# Mutations in a minibinder against precorrin-2 dehydrogenase

The target is precorrin-2 dehydrogenase from Peptostreptococcus: MFFPVMVDLSAMEVLVVGGGRIACRKVKKLLEFGGRVKVIAPEFCKELYSLAQSMDEGKSLTMISRAFEVTDLEGQDLVYLATDDKDLNGRIGDLCRSKRILVNRLDDHRASSFINMATTNKEYRDQEVLLAVSCFGENPSLTKDLCKKLDEEFLEDE

The starting design is a 75-residue minibinder: GEVIRLDEGLYVILEREDGPYKPWLAHYFIVNPDDPSEELPGLTFIQSPKLTAEEAREQARKNGRIHLEVWRANQ

A model of the two together, with the target as the first chain:
Amino acid sequence: MFFPVMVDLSAMEVLVVGGGRIACRKVKKLLEFGGRVKVIAPEFCKELYSLAQSMDEGKSLTMISRAFEVTDLEGQDLVYLATDDKDLNGRIGDLCRSKRILVNRLDDHRASSFINMATTNKEYRDQEVLLAVSCFGENPSLTKDLCKKLDEEFLEDE
Amino acid sequence: GEVIRLDEGLYVILEREDGPYKPWLAHYFIVNPDDPSEELPGLTFIQSPKLTAEEAREQARKNGRIHLEVWRANQ
Repeated sequence: MFFPVMVDLSAMEVLVVGGGRIACRKVKKLLEFGGRVKVIAPEFCKELYSLAQSMDEGKSLTMISRAFEVTDLEGQDLVYLATDDKDLNGRIGDLCRSKRILVNRLDDHRASSFINMATTNKEYRDQEVLLAVSCFGENPSLTKDLCKKLDEEFLEDE
Repeated sequence: GEVIRLDEGLYVILEREDGPYKPWLAHYFIVNPDDPSEELPGLTFIQSPKLTAEEAREQARKNGRIHLEVWRANQ
């Protein structure tokens, strides 16, 4: 059963395995929330290069240009598996679970020990507000639509 | 470390980091030939310690071309 929490990323080490557009979206969000991110892949998409080139001072992104190795899990608090290889994601996921490392298989929420919610940020009465919605990983398209509706119906944008 | 010129204004410094793991580090930097004092974006990749020097150079060239292509597209 997934339990909703807010996690402070500022003191955490986060590993993203994969270099495609899905990986890039996760890296961008993690950095936005202050995560210290390592991304490991043999190759990286152009969007990830663009993100790395535009990074603000104080954000931490390490790009490791090779295939994943088991020792890459050492010292990681959260792991995101975002490769195109479901068998690889499964093997790394099983290894994370055996080591009690929190893992999100982006290709299989049911094999994940945590998932992210769809979120949108608002300003309301001079307060930053995070709005979030989840269908517990079961319906990505409905989750996206609900998040968009939530974003559009929240009327004050300061 | 070895300095490799990838294109007009694009360089990589390729070095092998000291220590027990000894990865290849590829430090890409872009120099504006019309204004050398301009600070342009740098990017550093960690490459596998298992690469030969020639393989590390080839990976550095490949990744550096992408880095430059993306930077130029965003100007």

The target site comprises a helix bearing Lys46, Tyr49, Ser50 and Gln53, a strand segment from Thr62 to Ser65, and adjoining loops. The binder pairs its fourth strand with that segment and lays its helix against the target's.

All structures and effects reported here are computed predictions, plausible but untested by experiment. Each candidate mutates the baseline, meaning the best binder so far, and is compared with it.

## 1. Position 45

The first candidate has aspartate in place of Phe45, a strand residue that rests against target Phe44, Tyr49 and Met63. Predicted affinity decreases sharply, and no reliable binding arrangement emerges. Burying a charge in this hydrophobic patch is probably costly.

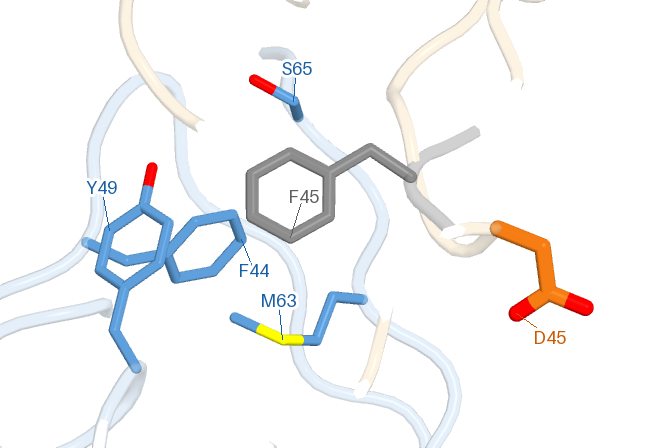
Aspartate (orange) in place of Phe45 (gray), overlaid on the baseline pose, with target Phe44, Tyr49 and Met63 (blue). Here and below, any dashes link polar atoms that lie close in one sampled model; the discussion ignores those that don't recur across predictions.

## 2. Position 74

Leucine stands in place of Asn74, which hydrogen-bonds from the binder helix to target Ser50. The mutation is expected to hurt. The binder's placement becomes uncertain, perhaps because leucine's side chain cannot form that bond.

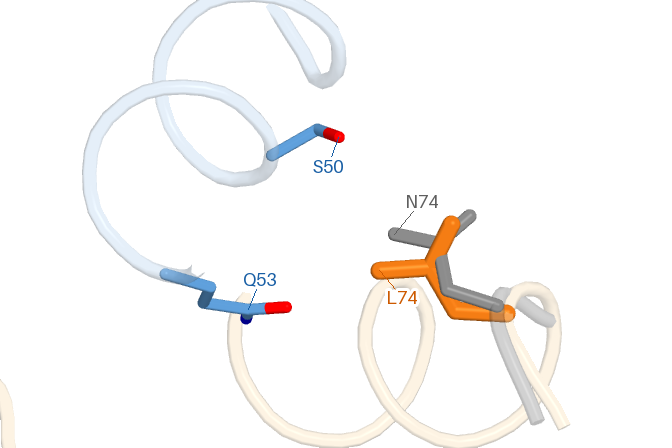
Leucine in place of Asn74, with target Ser50 and Gln53.

## 3. Position 70

Here tyrosine is in place of Val70, which nestles against Lys46, Tyr49, Ser50 and Gln53 of the target helix. Predicted affinity is far lower, with no dependable pose. The ring may be too large to fit between the helices.

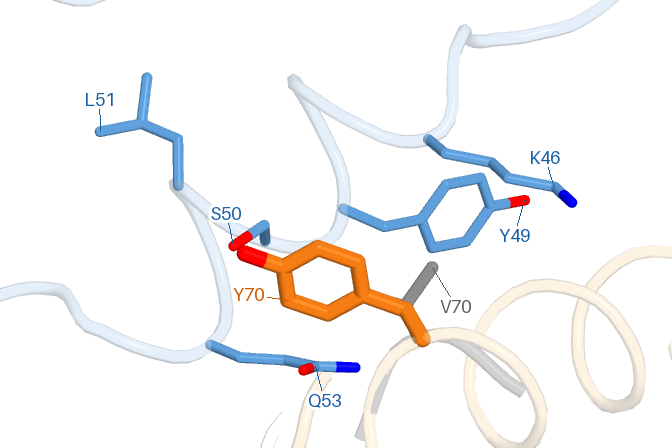
Tyrosine in place of Val70, overlaid on the baseline pose, with target Lys46, Tyr49, Ser50 and Gln53.

## 4. Positions 62 and 69

The binder helix receives arginine in place of Lys62 and aspartate in place of Glu69. The original residues form salt bridges with target Glu43 and Lys46, respectively. The pair is predicted to be strongly deleterious, leaving the complex poorly defined. Both charges are conserved, so side-chain reach or shape may matter, though neither mutation is isolated.

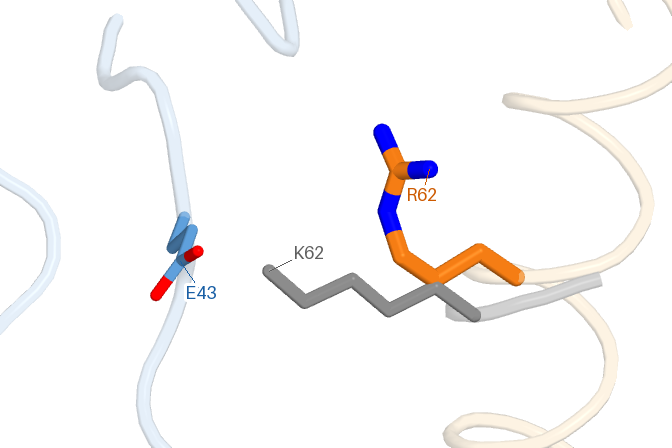
Arginine in place of Lys62, with target Glu43.

## 5. Positions 43 and 59

This candidate has proline in place of Leu43, which touches target Tyr49, and glutamate in place of Gln59, which hydrogen-bonds to the backbone and side chain of target Ser65. Predicted affinity decreases greatly, and the contacts cannot be assigned. Proline may distort the strand, while glutamate lacks glutamine's hydrogen-bond donor; either could be responsible.

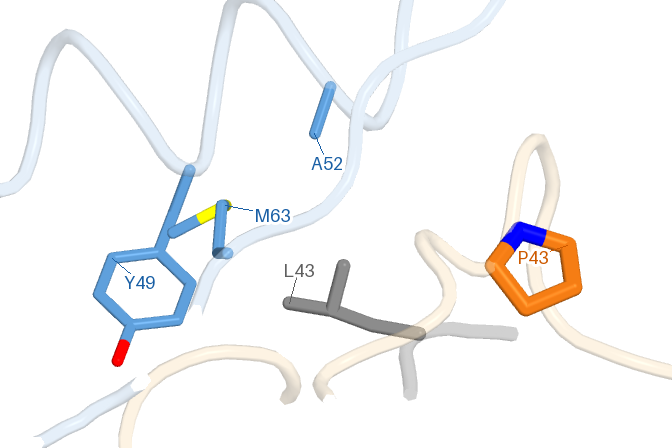
Proline in place of Leu43, with target Tyr49, Ala52 and Met63.

## 6. Position 70

Alanine is tried in place of Val70, which faces the target helix around Tyr49 and Ser50. This is expected to hurt considerably, and no clear binding mode remains. Alanine probably leaves a gap where tyrosine crowds, suggesting a space suited to valine's size.

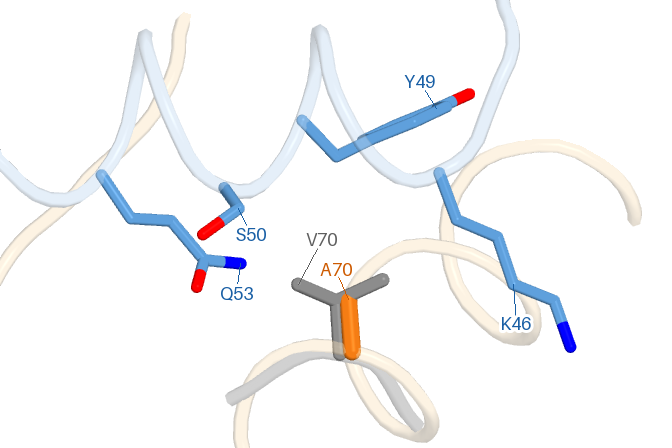
Alanine in place of Val70, overlaid on the baseline pose, with target Lys46, Tyr49, Ser50 and Gln53.

## 7. Position 45

Isoleucine goes in place of Phe45, whose ring meets target Phe44, Tyr49 and Met63. Predicted affinity increases greatly, and this candidate replaces the starting design as the baseline.

Ile45 keeps target Tyr49 and Met63 as partners and exchanges Phe44 for Ser65. Elsewhere, binder Trp71 gains a backbone hydrogen bond to target Gln53. Isoleucine is hydrophobic, unlike aspartate, and its compact, beta-branched shape suits a strand, so it may let the surfaces settle together better than phenylalanine does.

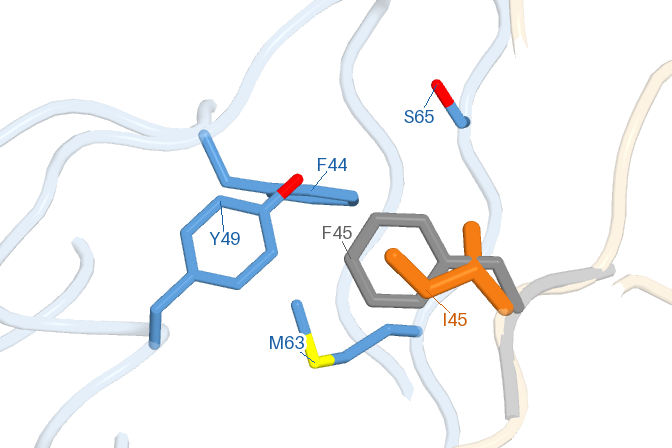
Isoleucine in place of Phe45, with target Phe44, Tyr49, Met63 and Ser65.

## 8. Position 46

Valine sits in place of Ile46, which touches target Ile64 and pairs backbone to backbone with target Met63 and Ser65. The mutation is predicted to be neutral and is not kept. All these contacts persist, so the extra methyl group appears dispensable.

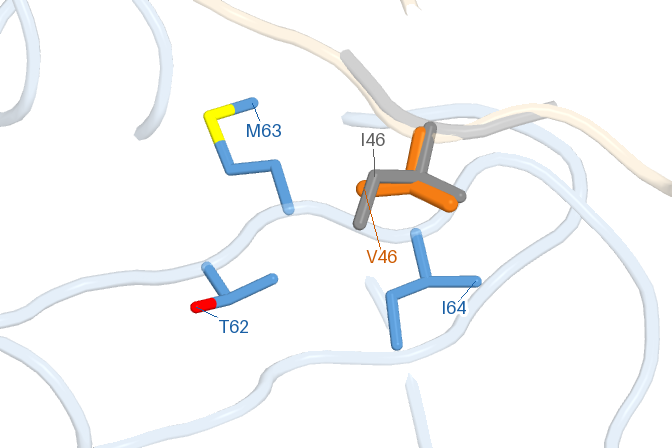
Valine in place of Ile46, with target Thr62, Met63 and Ile64.

## 9. Positions 45 and 63

Valine in place of Ile45 accompanies methionine in place of Asn63. The isoleucine contacts target Tyr49, Met63 and Ser65, and the asparagine hydrogen-bonds to that serine. Predicted affinity is lower, so the baseline stands.

Val45 no longer reaches target Tyr49, and the new methionine lies against target Phe44 and Ser65 without the hydrogen bond. Binder Trp71 also loses its bond to target Gln53. Any of these losses could contribute.

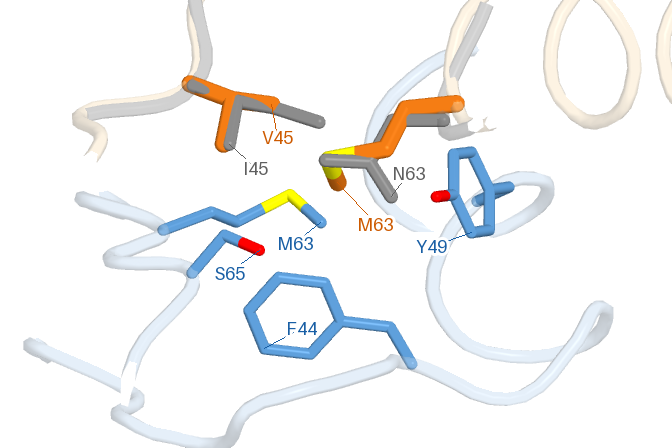
Valine in place of Ile45 and methionine in place of Asn63, with target Phe44, Tyr49, Met63 and Ser65.

## 10. Position 48

A binder loop takes tryptophan in place of Ser48, which lies against target Arg66. Predicted affinity decreases steeply, and the binder cannot be placed reliably. The bulky indole probably lacks room just beyond the paired strands.

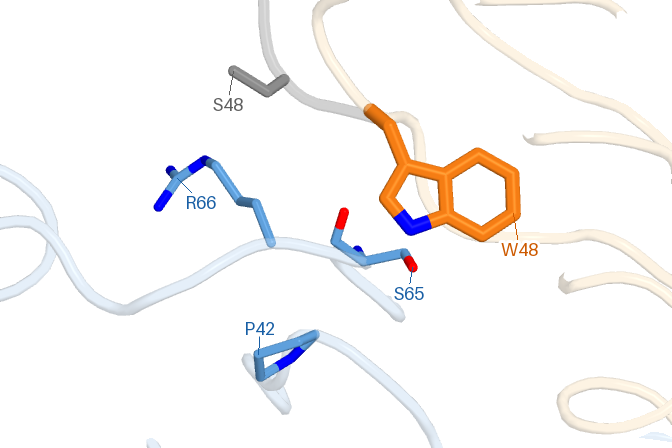
Tryptophan in place of Ser48, overlaid on the baseline pose, with target Pro42, Ser65 and Arg66.

## 11. Positions 43 and 50

Aspartate appears in place of both Leu43, which contacts target Tyr49, and Lys50, which forms a salt bridge with target Glu69. Together they are predicted to be highly deleterious, with no trustworthy pose. Lost hydrophobic contact, repulsion from the target glutamate, or both may be the cause.

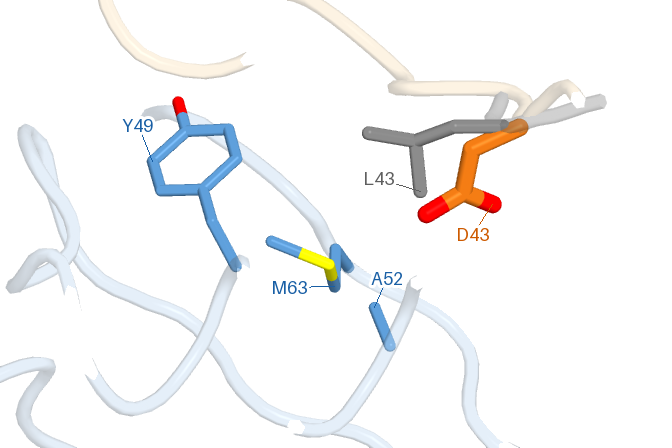
Aspartate in place of Leu43, overlaid on the baseline pose, with target Tyr49, Ala52 and Met63.

## 12. Positions 45 and 66

This candidate combines glycine in place of Ile45 with valine in place of Ile66 on the binder helix. Both isoleucines press against target Tyr49. Predicted affinity is much lower, and the interface is unresolved. Both mutations remove hydrophobic bulk and glycine may also loosen the strand, but their shares cannot be separated.

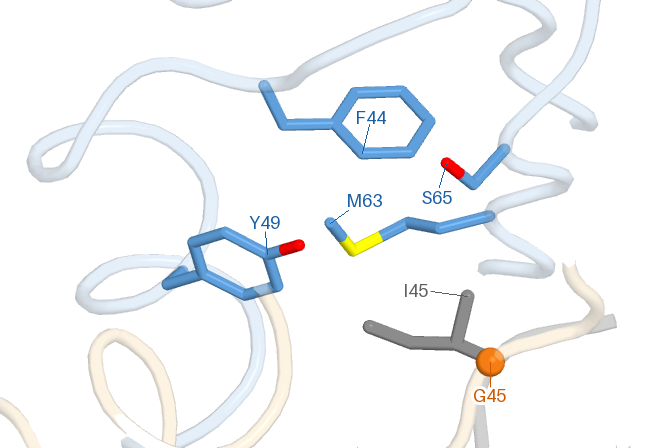
Glycine in place of Ile45, with target Phe44, Tyr49, Met63 and Ser65.

## 13. Positions 43 and 69

Glutamate is put in place of Leu43, a neighbor of target Tyr49, and serine in place of binder Glu69, the salt-bridge partner of target Lys46. The combination is expected to hurt badly and yields no convincing complex. Charge beside the hydrophobic patch or loss of the bridge could explain this.

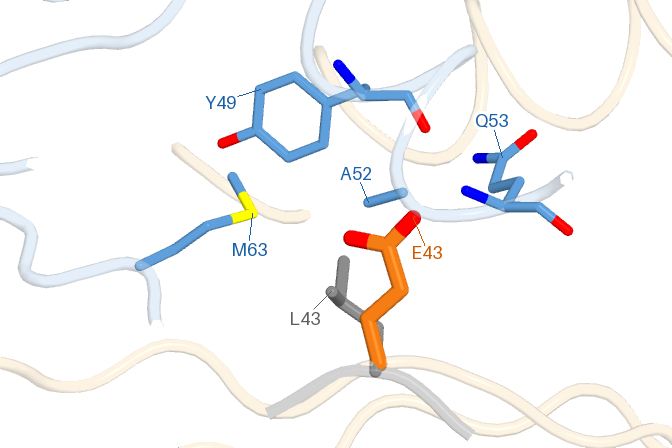
Glutamate in place of Leu43, overlaid on the baseline pose, with target Tyr49, Ala52, Gln53 and Met63.

## 14. Positions 44 and 46

The binder strand carries phenylalanine in place of Thr44, which only grazes target Met63, and tyrosine in place of Ile46, which touches target Ile64. Predicted affinity is essentially unchanged, and neither mutation is retained.

The phenylalanine remains peripheral, while Tyr46 preserves the backbone pairing and adds contact with target Thr62. Binder Trp71 loses its bond to target Gln53, possibly offsetting that gain.

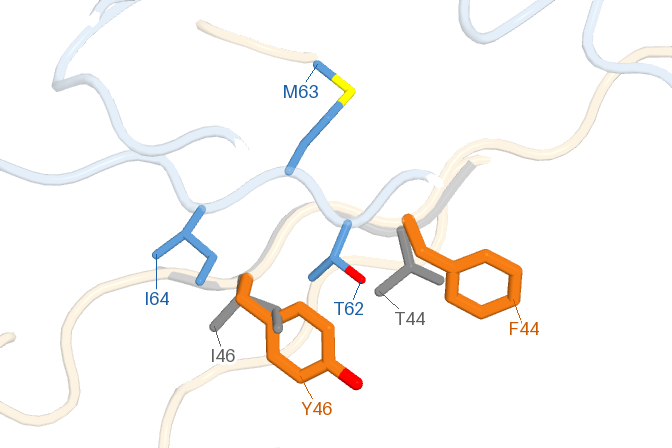
Tyrosine in place of Ile46 and phenylalanine in place of Thr44, with target Thr62, Met63 and Ile64.

## 15. Position 67

Tyrosine stands in place of His67, a helix residue that contacts target Tyr49 and hydrogen-bonds to target Gln53 through both backbone and side chain. The predicted effect is neutral, leaving the baseline in place. Tyr67 loses only the side-chain bond, and new contacts of binder Leu43 with target Met63 and binder Val70 with target Gln53 may compensate.

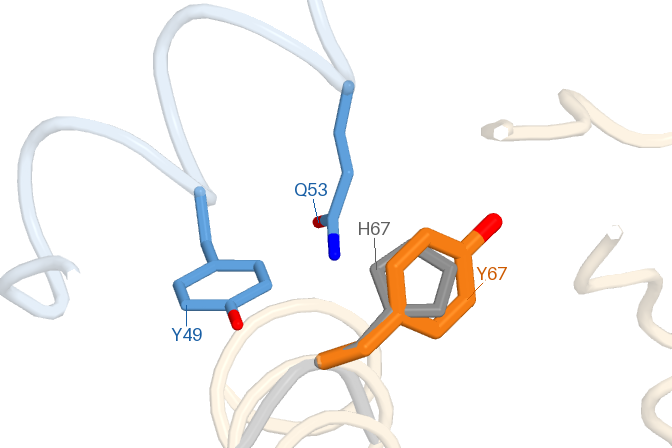
Tyrosine in place of His67, with target Tyr49 and Gln53.

## 16. Position 46

Phenylalanine goes in place of Ile46, the strand-pairing residue beside target Ile64. Predicted affinity stays about level, and isoleucine is kept. The ring adds contact with target Thr62, while binder Trp71 loses its bond to target Gln53. This position seems to act mainly through its backbone bonds, which survive every substitution tried.

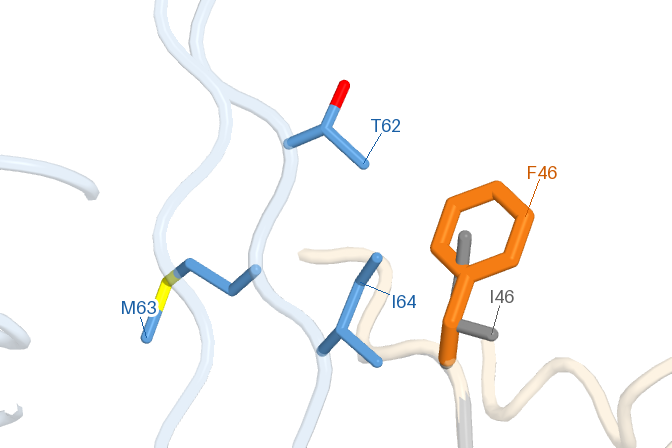
Phenylalanine in place of Ile46, with target Thr62, Met63 and Ile64.

## 17. Position 41

Asparagine is tried in place of Pro41, a strand residue that just brushes target Gln53. Predicted affinity is higher, and the candidate becomes the baseline. Asn41 rests against that glutamine and hydrogen-bonds to its backbone. The amide supplies a donor that proline lacks, which probably accounts for the gain.

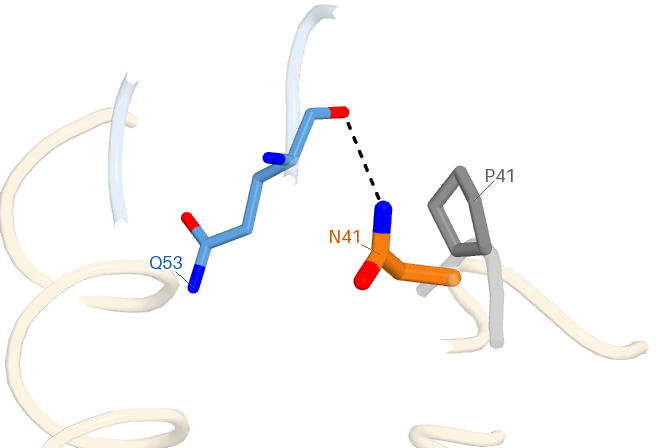
Asparagine in place of Pro41, with target Gln53.

## 18. Positions 21 and 42

Aspartate in place of Tyr21, in a loop, comes with lysine in place of Gly42, in the strand. Neither original residue touches the target consistently. The pair is predicted to be beneficial, and both join the baseline.

The new residues make no steady target contact either, so contacts do not explain the result. A firmer strand or altered long-range electrostatics might contribute, but neither mutation can be credited alone.

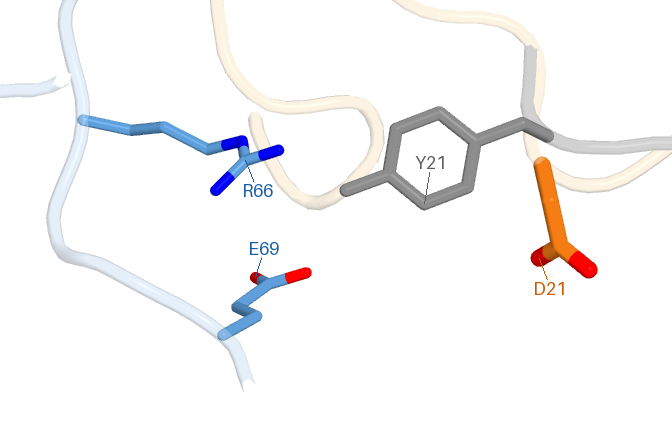
Aspartate in place of Tyr21, with target Arg66 and Glu69.

## 19. Positions 50 and 74

This candidate has histidine in place of Lys50, which forms a salt bridge with target Glu69, and lysine in place of Asn74, which hydrogen-bonds to target Ser50. Predicted affinity is about the same, so neither is adopted. His50 hydrogen-bonds to the same glutamate and Lys74 to the serine's backbone. Unlike leucine at position 74, both preserve a polar link, which may suffice.

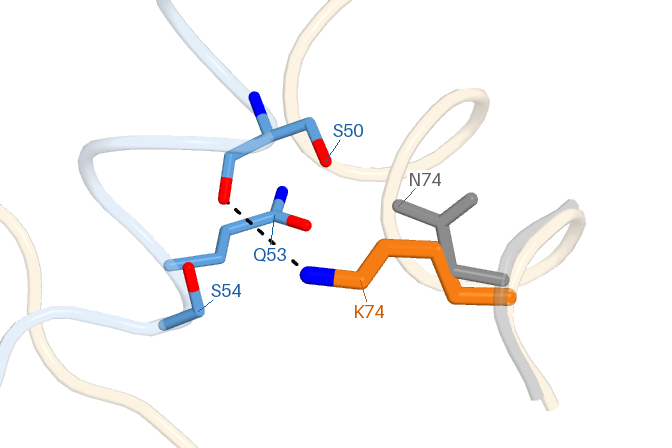
Lysine in place of Asn74, with target Ser50, Gln53 and Ser54.

## The resulting design and the target's preferences

The best design overall is candidate 18: GEVIRLDEGLYVILEREDGPDKPWLAHYFIVNPDDPSEELNKLTIIQSPKLTAEEAREQARKNGRIHLEVWRANQ

It carries aspartate in place of Tyr21, asparagine in place of Pro41, lysine in place of Gly42 and isoleucine in place of Phe45. Its predicted affinity is far higher than the starting design's, and its interface is modelled with confidence.

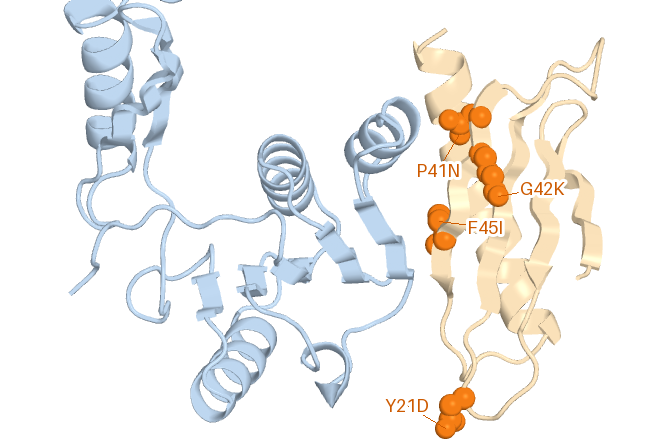
The final complex, with the target pale blue, the binder pale orange and the side chains that differ from the start as orange spheres.

The predictions favor a closely fitted hydrophobic group around target Tyr49, formed by binder Leu43, Ile45, Ile66 and Val70. The evidence is clearest for isoleucine at 45 and valine at 70, since positions 43 and 66 change only alongside others. Binder position 46 supplies backbone pairing and accepts branched or aromatic side chains, while 67 accepts histidine or tyrosine.

Around this center, the predictions favor polar binder residues: asparagine at 41, Gln59 and Asn63 facing target Ser65, Lys62 opposite target Glu43, and hydrogen-bonding side chains at 50 and 74. They disfavor aspartate at 45, a much larger or smaller residue at 70, tryptophan at 48 and leucine at 74. On the less certain evidence of paired mutations, they also argue against proline or acidic residues at 43, trimming Ile45, and shortening binder Glu69.